The binder, a nanobody, covered a surface of tRNA pseudouridine synthase A from a Saprospiraceae bacterium that consisted mostly of β-strands, with part of a helix alongside.

Target: MRFLVYCSFVGTNYIGWQNQPNGTSVQASLEAALSIFFNINTSIVGCGRTDSGVHGRNYAFHFDTKDLFDPEFFVFKVNKLLPRDIVIHTVVSVDETFHARFSATSRRYIYRIHTNKDPFISQFSWHFDRIKPDSIGIMNETAQFLIGLSDFASFAKTGSDNKTTLCNLIQCEWHSFDTRIELHIEANRFLRGMVRLIVGGCVNIAVGKLEMELMKKLSLEGQMLPYAFSVPAHGLTFEGVRY

Starting binder: QVQLQESGGGLVQAGGSLTLSCAVSGLTSRNYAVGWFRQAPGKEREFVAAILWLPEITYYTDSVKGRFTISRDNAKNTVFLQMNSLKPEDTAVYYCAAGKIYSLEKMRQLGSYDYWGQGTQVTVSS

Modelled complex:
């Protein structure tokens, strides 16, 4: 039988969602807790990869088991086994053809920036003081251009093994709340590192390092943008998946 | 205690649109689905659409696919049914329902829903 689980995690102490040879992943921590609960090795499949240090809110994964179990007891017991920076919220039975990654129709992220140093938000937001409140207009002009784009090759991490660089960007909006700035972005899929590169591009335009017309030209041509950089991972949170 | 209140029903001409709302109070768990069911005169109550709260998963009966959209506003604990391209066959009392759901296949089943609203009339004239 197949089950879909909804969870959240603080990514600070993890090498990302995905299992890798050289550190502790969120996936491995969840697999360990599930394997203890079922007393058998239990593998999980996530709805997408997240980079080292990126956070997850309302993230989804699936697993298979032959065991009968009480869903409320499962949630209670597995949460007691998990580290304090990972929580599961719900478990539901799904069809065997359901797939946490491939059945998803969209994923949503928020990238957070704050312009005044603040130790109470710095774990989940990038302190960057060179963006002024009036820069939101040009950042949203950039976002409106990106919504019209189909090929995101300019925002693919160098050396990435992508079968396609086509993405359907559903939402891309910058919001300002006094000294806090957020990108809200949703797409059917994202390339590895894509959101952090998009934020970097918008920031480069906002601070005057990159001209808008050059960014548009190179993006349409699929060329690497000048001064491209990935913004810090801790400002990025996965915010949900739709099925 | 979970309570449900429907609104937005009324009279509309064929081809028109209506939006039904269901205000949900008393939900204390993330493990709920909210569904819309309808009952035409002389017929059994039938499934229309449902939405699972977390993760957000939607189902529709075949006769409304592409015409109806179920959605939610988490901030207000409200579920909406946007009904477009309405047909006389859509005439019914529409009921909002909520229940704890641990299997997606049970989202379409009346017996899975423990709490029901009073219903709101939708009438589609030709």
């Amino acid at each position: 039988m197949r089950f879909l689980v909804y969870c959240s995690f603080v990514g600070t102490n993890y090498i990302g969602w995905q299992n890798q040879p050289n550190g502790t992943s969120v996936q491995a921590s969840l697999e360990a807790a599930l394997s203890i609960f079922f007393n058998i090795n239990t593998s999980i499949v996530g709805c997408g990869r997240t980079d080292s240090g990126v956070h997850g809110r309302n993230y989804a994964f699936h697993f298979d088991t032959k065991d009968l179990f009480d869903p409320e007891f499962f949630v209670f017991k597995v949460n007691k086994l998990l580290p304090r920076d990972i929580v599961i919220h719900t478990v539901v039975s799904v069809d065997e053809t359901f797939h946490a990654r491939f059945s998803a129709t969209s994923r949503r992220y928020i990238y957070r920036i704050h312009t005044n140093k603040d130790p109470f938000i710095s774990q989940f937001s990038w302190h960057f003081d060179r963006i002024k409140p009036d820069s939101i207009g040009i950042m949203n002009e950039t976002a409106q251009f990106l919504i019209g784009l189909s090929d995101f090759a300019s925002f693919a991490k160098t050396g990435s093994d992508n079968k396609t660089t086509l993405c359907n960007l559903i939402q891309c909006e910058w919001h300002s709340f006094d000294t806090r700035i957020e990108l809200h972005i949703e797409a059917n899929r994202f390339l590895r590192g894509m959101v952090r590169l998009i934020v970097g591009g918008c920031v480069n335009i906002a601070v005057g390092k990159l001209e808008m017309e050059l960014m548009k030209k190179l993006s349409l041509e699929g060329q690497m943008l000048p001064y491209a950089f990935s913004v810090p991972a801790h400002g990025l949170t996965f915010e949900g998946v739709r099925y | 205690q979970v309570q449900l209140q429907e609104s937005g029903g009324g009279l509309v001409q064929a081809g028109g649109s209506l939006t039904l709302s269901c205000a949900v109070s008393g939900l204390t768990s993330r493990n709920y689905a909210v569904g819309w069911f309808r009952q035409a005169p002389g017929k059994e109550r039938e499934f229309v659409a449902a939405i699972l709260w977390l993760p957000e998963i939607t189902y529709y009966t075949d006769s409304v696919k592409g015409r109806f959209t179920i959605s939610r506003d988490n901030a207000k604990n409200t579920v909406f049914l946007q009904m477009n391209s309405l047909k006389p066959e859509d005439t019914a009392v529409y009921y909002c329902a909520a229940g704890k759901i641990y299997s997606l296949e049970k989202m379409r089943q009346l017996g899975s829903y423990d709490y029901w609203g009073q219903g709101t009339q939708v009438t589609v004239s030709s």

All structures and outcomes here were computed, and binding was never measured. Residues are numbered sequentially along each chain, not by an antibody scheme.

At the start, the binder's CDR1 loop lay against target H89 and T90. CDR2 reached from target L4 and Y6 to R242 and Y243, while CDR3 met the helix at P71 and E72 and the stretch from V92 to V94.

## Candidate 1: R30Q/Y102N

Binder R30 rested on target H89 and hydrogen-bonded to it. Binder Y102 covered target P71 and E72, hydrogen-bonded to E72 and paired backbones with S93. With both replaced, predicted affinity was lower, and the starting design remained the running best. The candidate could not be placed reliably on the target. Smaller amides may have supplied too little contact surface, though either substitution could have been responsible.

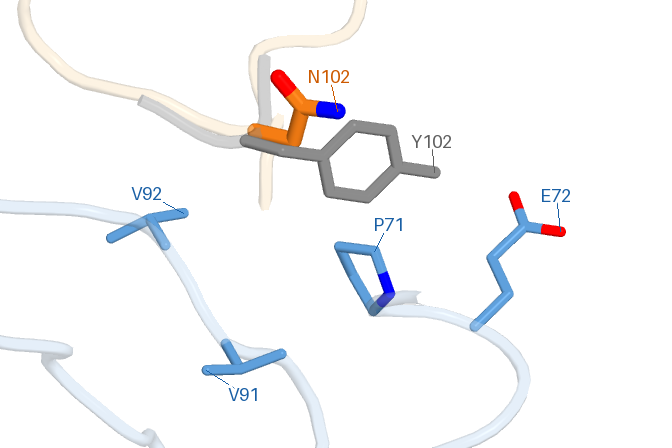
Y102N is shown with the old side chain in gray, the new one in orange, and target P71, E72, V91 and V92 in blue. Throughout, dashed lines are the polar contacts of just the one model drawn; some don't hold up in repeat predictions, and the text doesn't count them.

## Candidate 2: N31Q/S103F

In CDR1, N31 lay against target T90, while S103 in CDR3 only grazed target S93. The candidate was a much better predicted binder and became the running best.

Q31 kept the T90 contact and hydrogen-bonded to the backbone of target V91, and F103 settled against target P71 and S93. Longer reach and added nonpolar surface may both have helped. Elsewhere, binder R30 moved its hydrogen bond from target H89 to N58, and binder E56 lost its salt bridge to target R242.

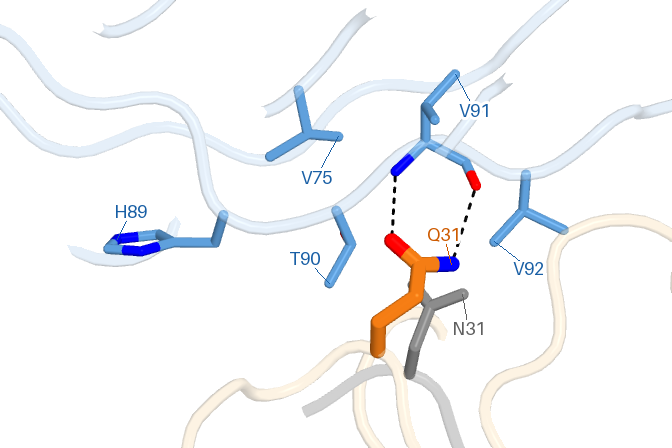
N31Q is shown beside target H89, T90, V91 and V92.

## Candidate 3: P55Y/E56D

Within CDR2, P55 touched target L4, Y6 and V92, whereas E56 now had no lasting contact. Predicted affinity came out lower, so neither substitution was kept.

The binder shifted, with Y55 meeting target Y6, N58 and T90 and hydrogen-bonding to T90. D56 touched target R242 and paired backbones with Y243. However, binder L54 left target Y6, and binder Y102 lost its packing against target E72 and V91, losses that may have outweighed the gains.

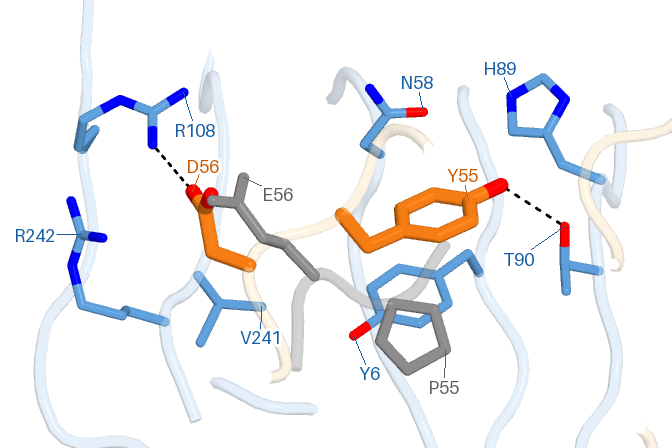
P55Y/E56D is shown near target Y6, N58, T90 and R242, with the old binder laid onto the new pose.

## Candidate 4: Y102S/L104T

In CDR3, Y102 lay against target P71, E72 and V91, and L104 against target V92. This pair gave a much poorer predicted binder and was dropped. S102 retained P71 and its backbone bond to target S93 but lost E72 and V91. T104 hydrogen-bonded to S93 but left V92. Polar bonds apparently could not replace the packing of larger side chains.

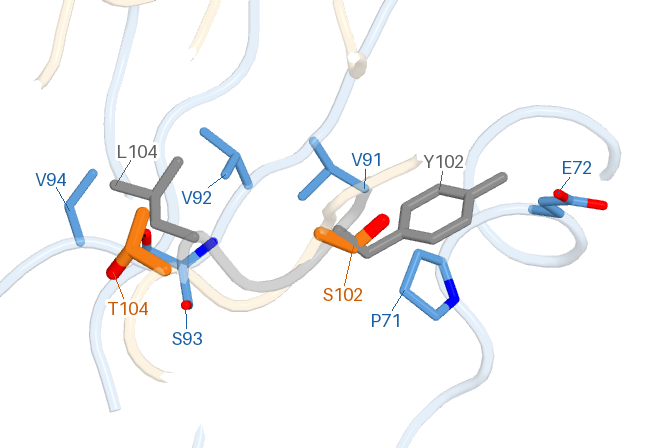
Y102S/L104T is shown with target P71, E72 and V91 to V94.

## Candidate 5: P55Y/F103D

Binder P55 sat against target L4, Y6 and V92, and binder F103 against target P71 and S93. Predicted affinity was higher, making this the running best.

The pose shifted, and Y55 again met target Y6, N58 and T90, with a hydrogen bond to T90. D103 hardly reached S93, but binder E56 regained its salt bridge to target R242. Since candidate 3 had the same Y55 contacts, the difference probably lay in keeping the longer glutamate at 56, placing aspartate at 103, or both.

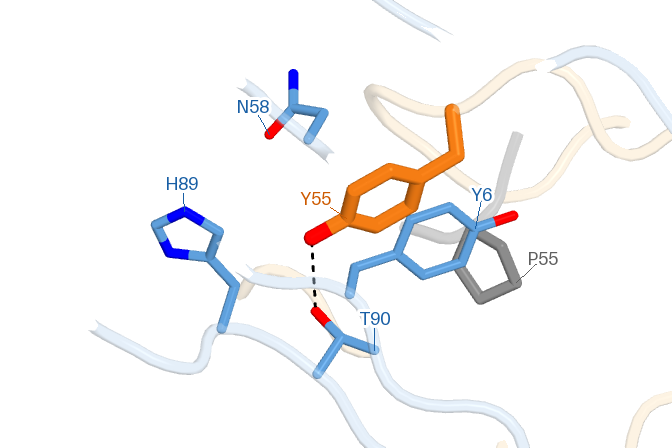
P55Y is shown among target Y6, N58, H89 and T90, with the old binder laid onto the new pose.

## Candidate 6: I101F/L104F

Binder I101 only brushed target V92, while binder L104 covered V92 and V94 and paired backbones with S93. The result was a much poorer predicted binder, and the running best stood. No dependable pose emerged. The aromatic rings may have been too bulky for the interface or for the fold of CDR3.

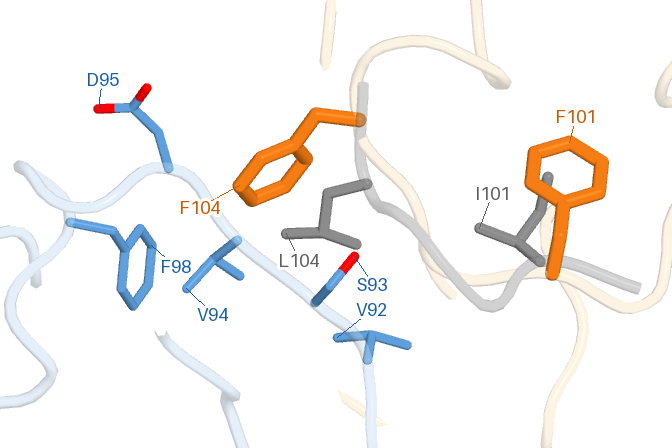
I101F/L104F is shown near target V92, S93 and V94, with the variant laid onto the earlier pose.

## Candidate 7: L52Q/I101S

Binder L52 and I101 made only marginal contact, with target Y6 and V92 respectively. Predicted affinity was far lower, and the pair was discarded. The binder's placement became uncertain, which such slight contacts did not explain. One or both nonpolar residues may have supported the shape of the loops.

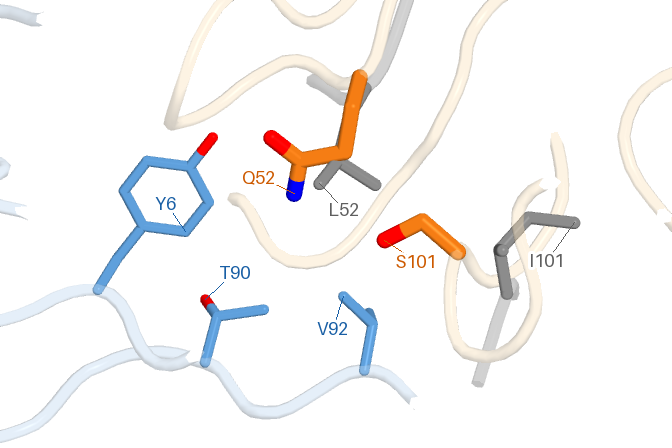
L52Q/I101S is shown near target Y6, T90 and V92, with the variant laid onto the earlier pose.

## Candidate 8: W53Y/E56W

Binder W53 had no consistent target contact. Binder E56 formed a salt bridge with target R242 and a backbone hydrogen bond with Y243. A better predicted binder resulted, and it became the running best.

W56 kept the backbone bond and spread across target G240, V241 and R242, while binder I57 gained contact with target Y6. The broad indole ring plausibly more than repaid the lost salt bridge. Y53 made no steady contact, although an indirect contribution could not be excluded.

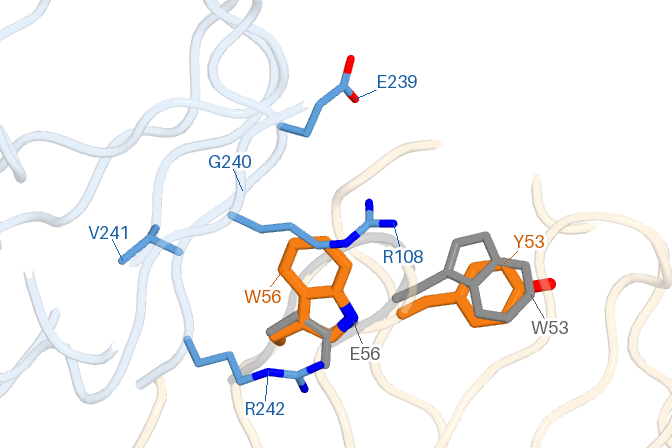
W53Y/E56W is shown with target R108 and E239 to R242.

## Candidate 9: R30Y/K100R

Binder R30 lay on target H89 and hydrogen-bonded to N58 and, through its own backbone, to T90. In CDR3, K100 formed a salt bridge with target E72. The substitutions lowered predicted affinity and were not retained. R100 preserved the salt bridge, and Y30 kept H89 and T90 but lost the N58 bond, a likely source of the cost.

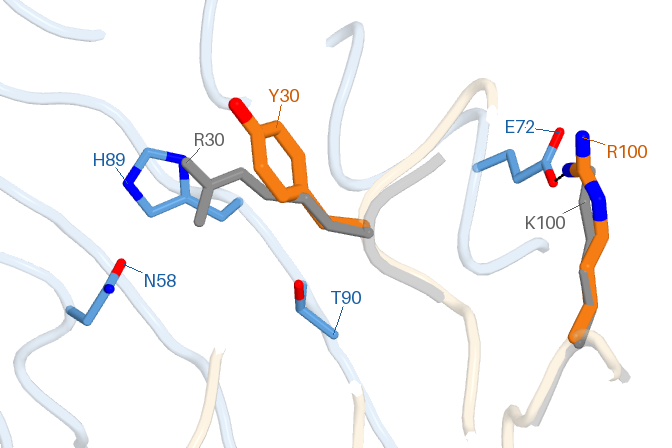
R30Y/K100R is shown with target N58, E72, H89 and T90.

## Candidate 10: R30Y/L54Q

Binder R30 again began in contact with target N58, H89 and T90, while L54 in CDR2 scarcely reached N58. This too was a poorer predicted binder, leaving the running best unchanged. Q54 remained peripheral, and Y30 again lacked the N58 bond. The repetition suggested that arginine's long, hydrogen-donating side chain mattered, although R30Y was never tested alone.

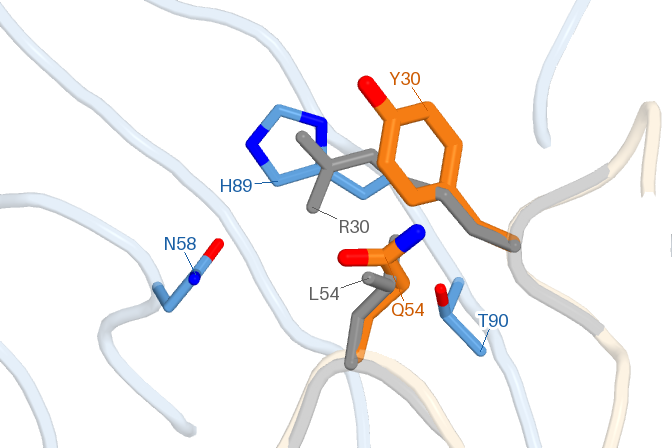
R30Y/L54Q is shown beside target N58, H89 and T90.

## Candidate 11: W56L/L104V

Binder W56 covered target G240 to R242, and binder L104 touched target V92 and V94. Much lower predicted affinity ruled the candidate out. L56 no longer reached G240, and binder I57 lost target Y6, whereas V104 kept leucine's contacts. Both smaller side chains probably buried less surface, but the modest contact changes did not fully explain so large a drop.

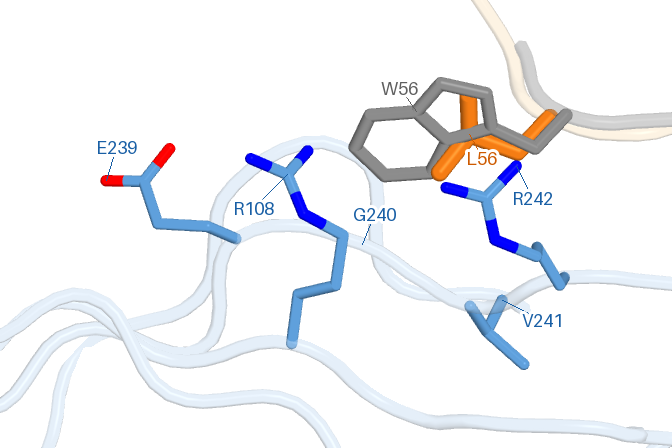
W56L is shown against target R108 and E239 to R242.

## Candidate 12: Y55V/D103F

Binder Y55 engaged target Y6, N58 and T90, while binder D103 skimmed target S93. The candidate proved a far poorer predicted binder and was set aside. F103 rested on S93, but V55 retained only Y6, and binder R30 lost its backbone bond to T90. Because F103 had belonged to an earlier running best, losing the tyrosine seemed the likelier cause.

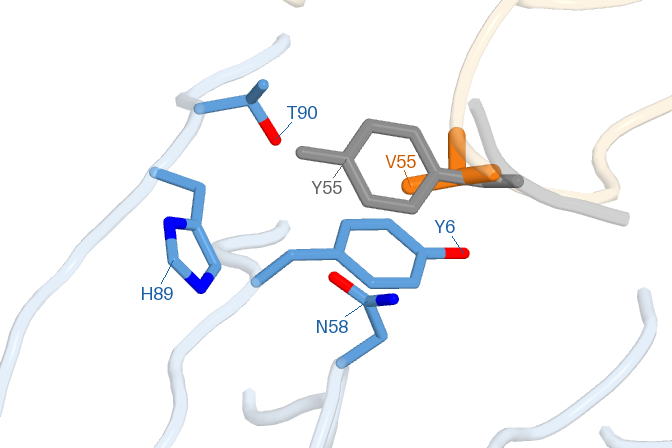
Y55V is shown with target Y6, N58, H89 and T90.

## Candidate 13: Y55L/D103L

Leucine replaced both binder Y55, which touched target Y6, N58 and T90, and binder D103, at the fringe of target S93. Predicted affinity was much lower, so the running best held. With no trustworthy pose, contacts offered no explanation. Leucine, like valine, lacks tyrosine's reach and hydroxyl group, which may have mattered, as may the change at 103.

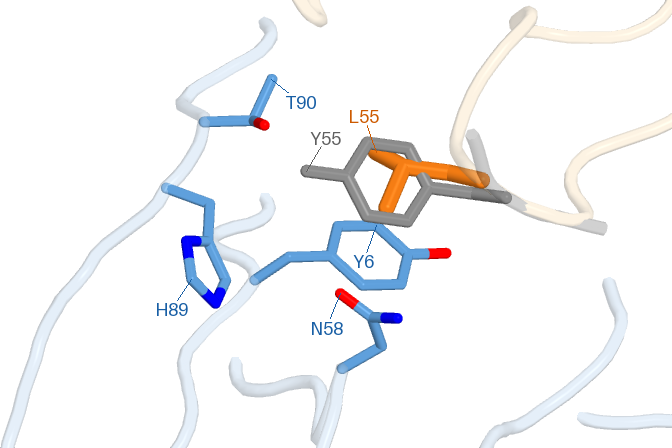
Y55L is shown near target Y6, N58, H89 and T90, with the variant laid onto the earlier pose.

## Candidate 14: Y102D/L104S

Binder Y102 lay on target P71 and hydrogen-bonded to E72 and S93, while binder L104 covered target V92 and V94. Replacing them produced a much poorer predicted binder, which was not carried forward.

D102 lost the E72 bond, and S104 hydrogen-bonded to S93 but left both valines. Binder E105 also came close to the like-charged target D95. As in candidate 4, small polar residues probably sacrificed useful packing, here perhaps with added repulsion.

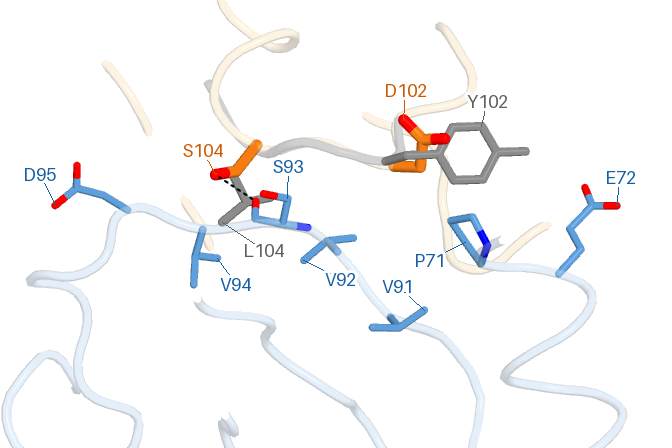
Y102D/L104S is shown with target P71, E72 and V91 to D95.

## The resulting design

Candidate 8 was the best overall. It carried N31Q/W53Y/P55Y/E56W/S103D and was a much better predicted binder than the starting design, with a confidently modelled interface.

Final binder: QVQLQESGGGLVQAGGSLTLSCAVSGLTSRQYAVGWFRQAPGKEREFVAAILYLYWITYYTDSVKGRFTISRDNAKNTVFLQMNSLKPEDTAVYYCAAGKIYDLEKMRQLGSYDYWGQGTQVTVSS

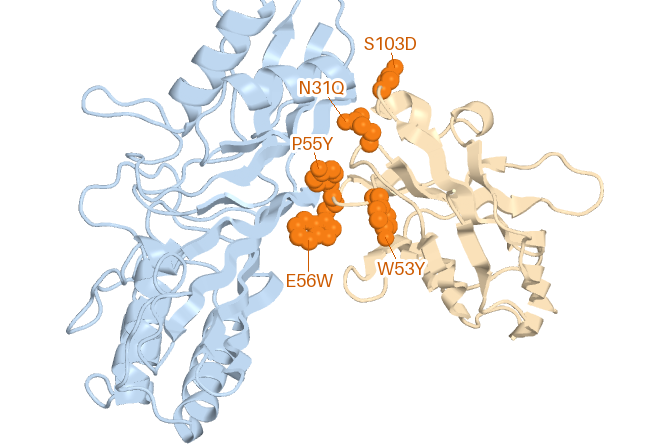
The final complex is shown with the target in pale blue, the binder in pale orange and the side chains that differ from the start as orange spheres.

Because substitutions came in pairs, the preferences at individual positions remained inferences. In CDR1, the predictions favored long hydrogen-bonding side chains, with R30 reaching target N58 and Q31 reaching the backbone of target V91. In CDR2 they favored large aromatics, with Y55 against target Y6, N58 and T90 and W56 across target G240 to R242, alongside nonpolar I57 on target Y6 and Y243. In CDR3, the favored arrangement kept a positive charge at 100 beside target E72, tyrosine at 102 on the helix and leucine at 104 over target V92 and V94, with backbone pairing to target S93.

The predictions disfavored designs with small polar residues at binder positions 102 and 104, valine or leucine at 55, or tyrosine at 30. They also weighed against shrinking 56 and 104 together, placing phenylalanine at both 101 and 104, and making 52 and 101 polar, even though that last pair had little direct contact with the target.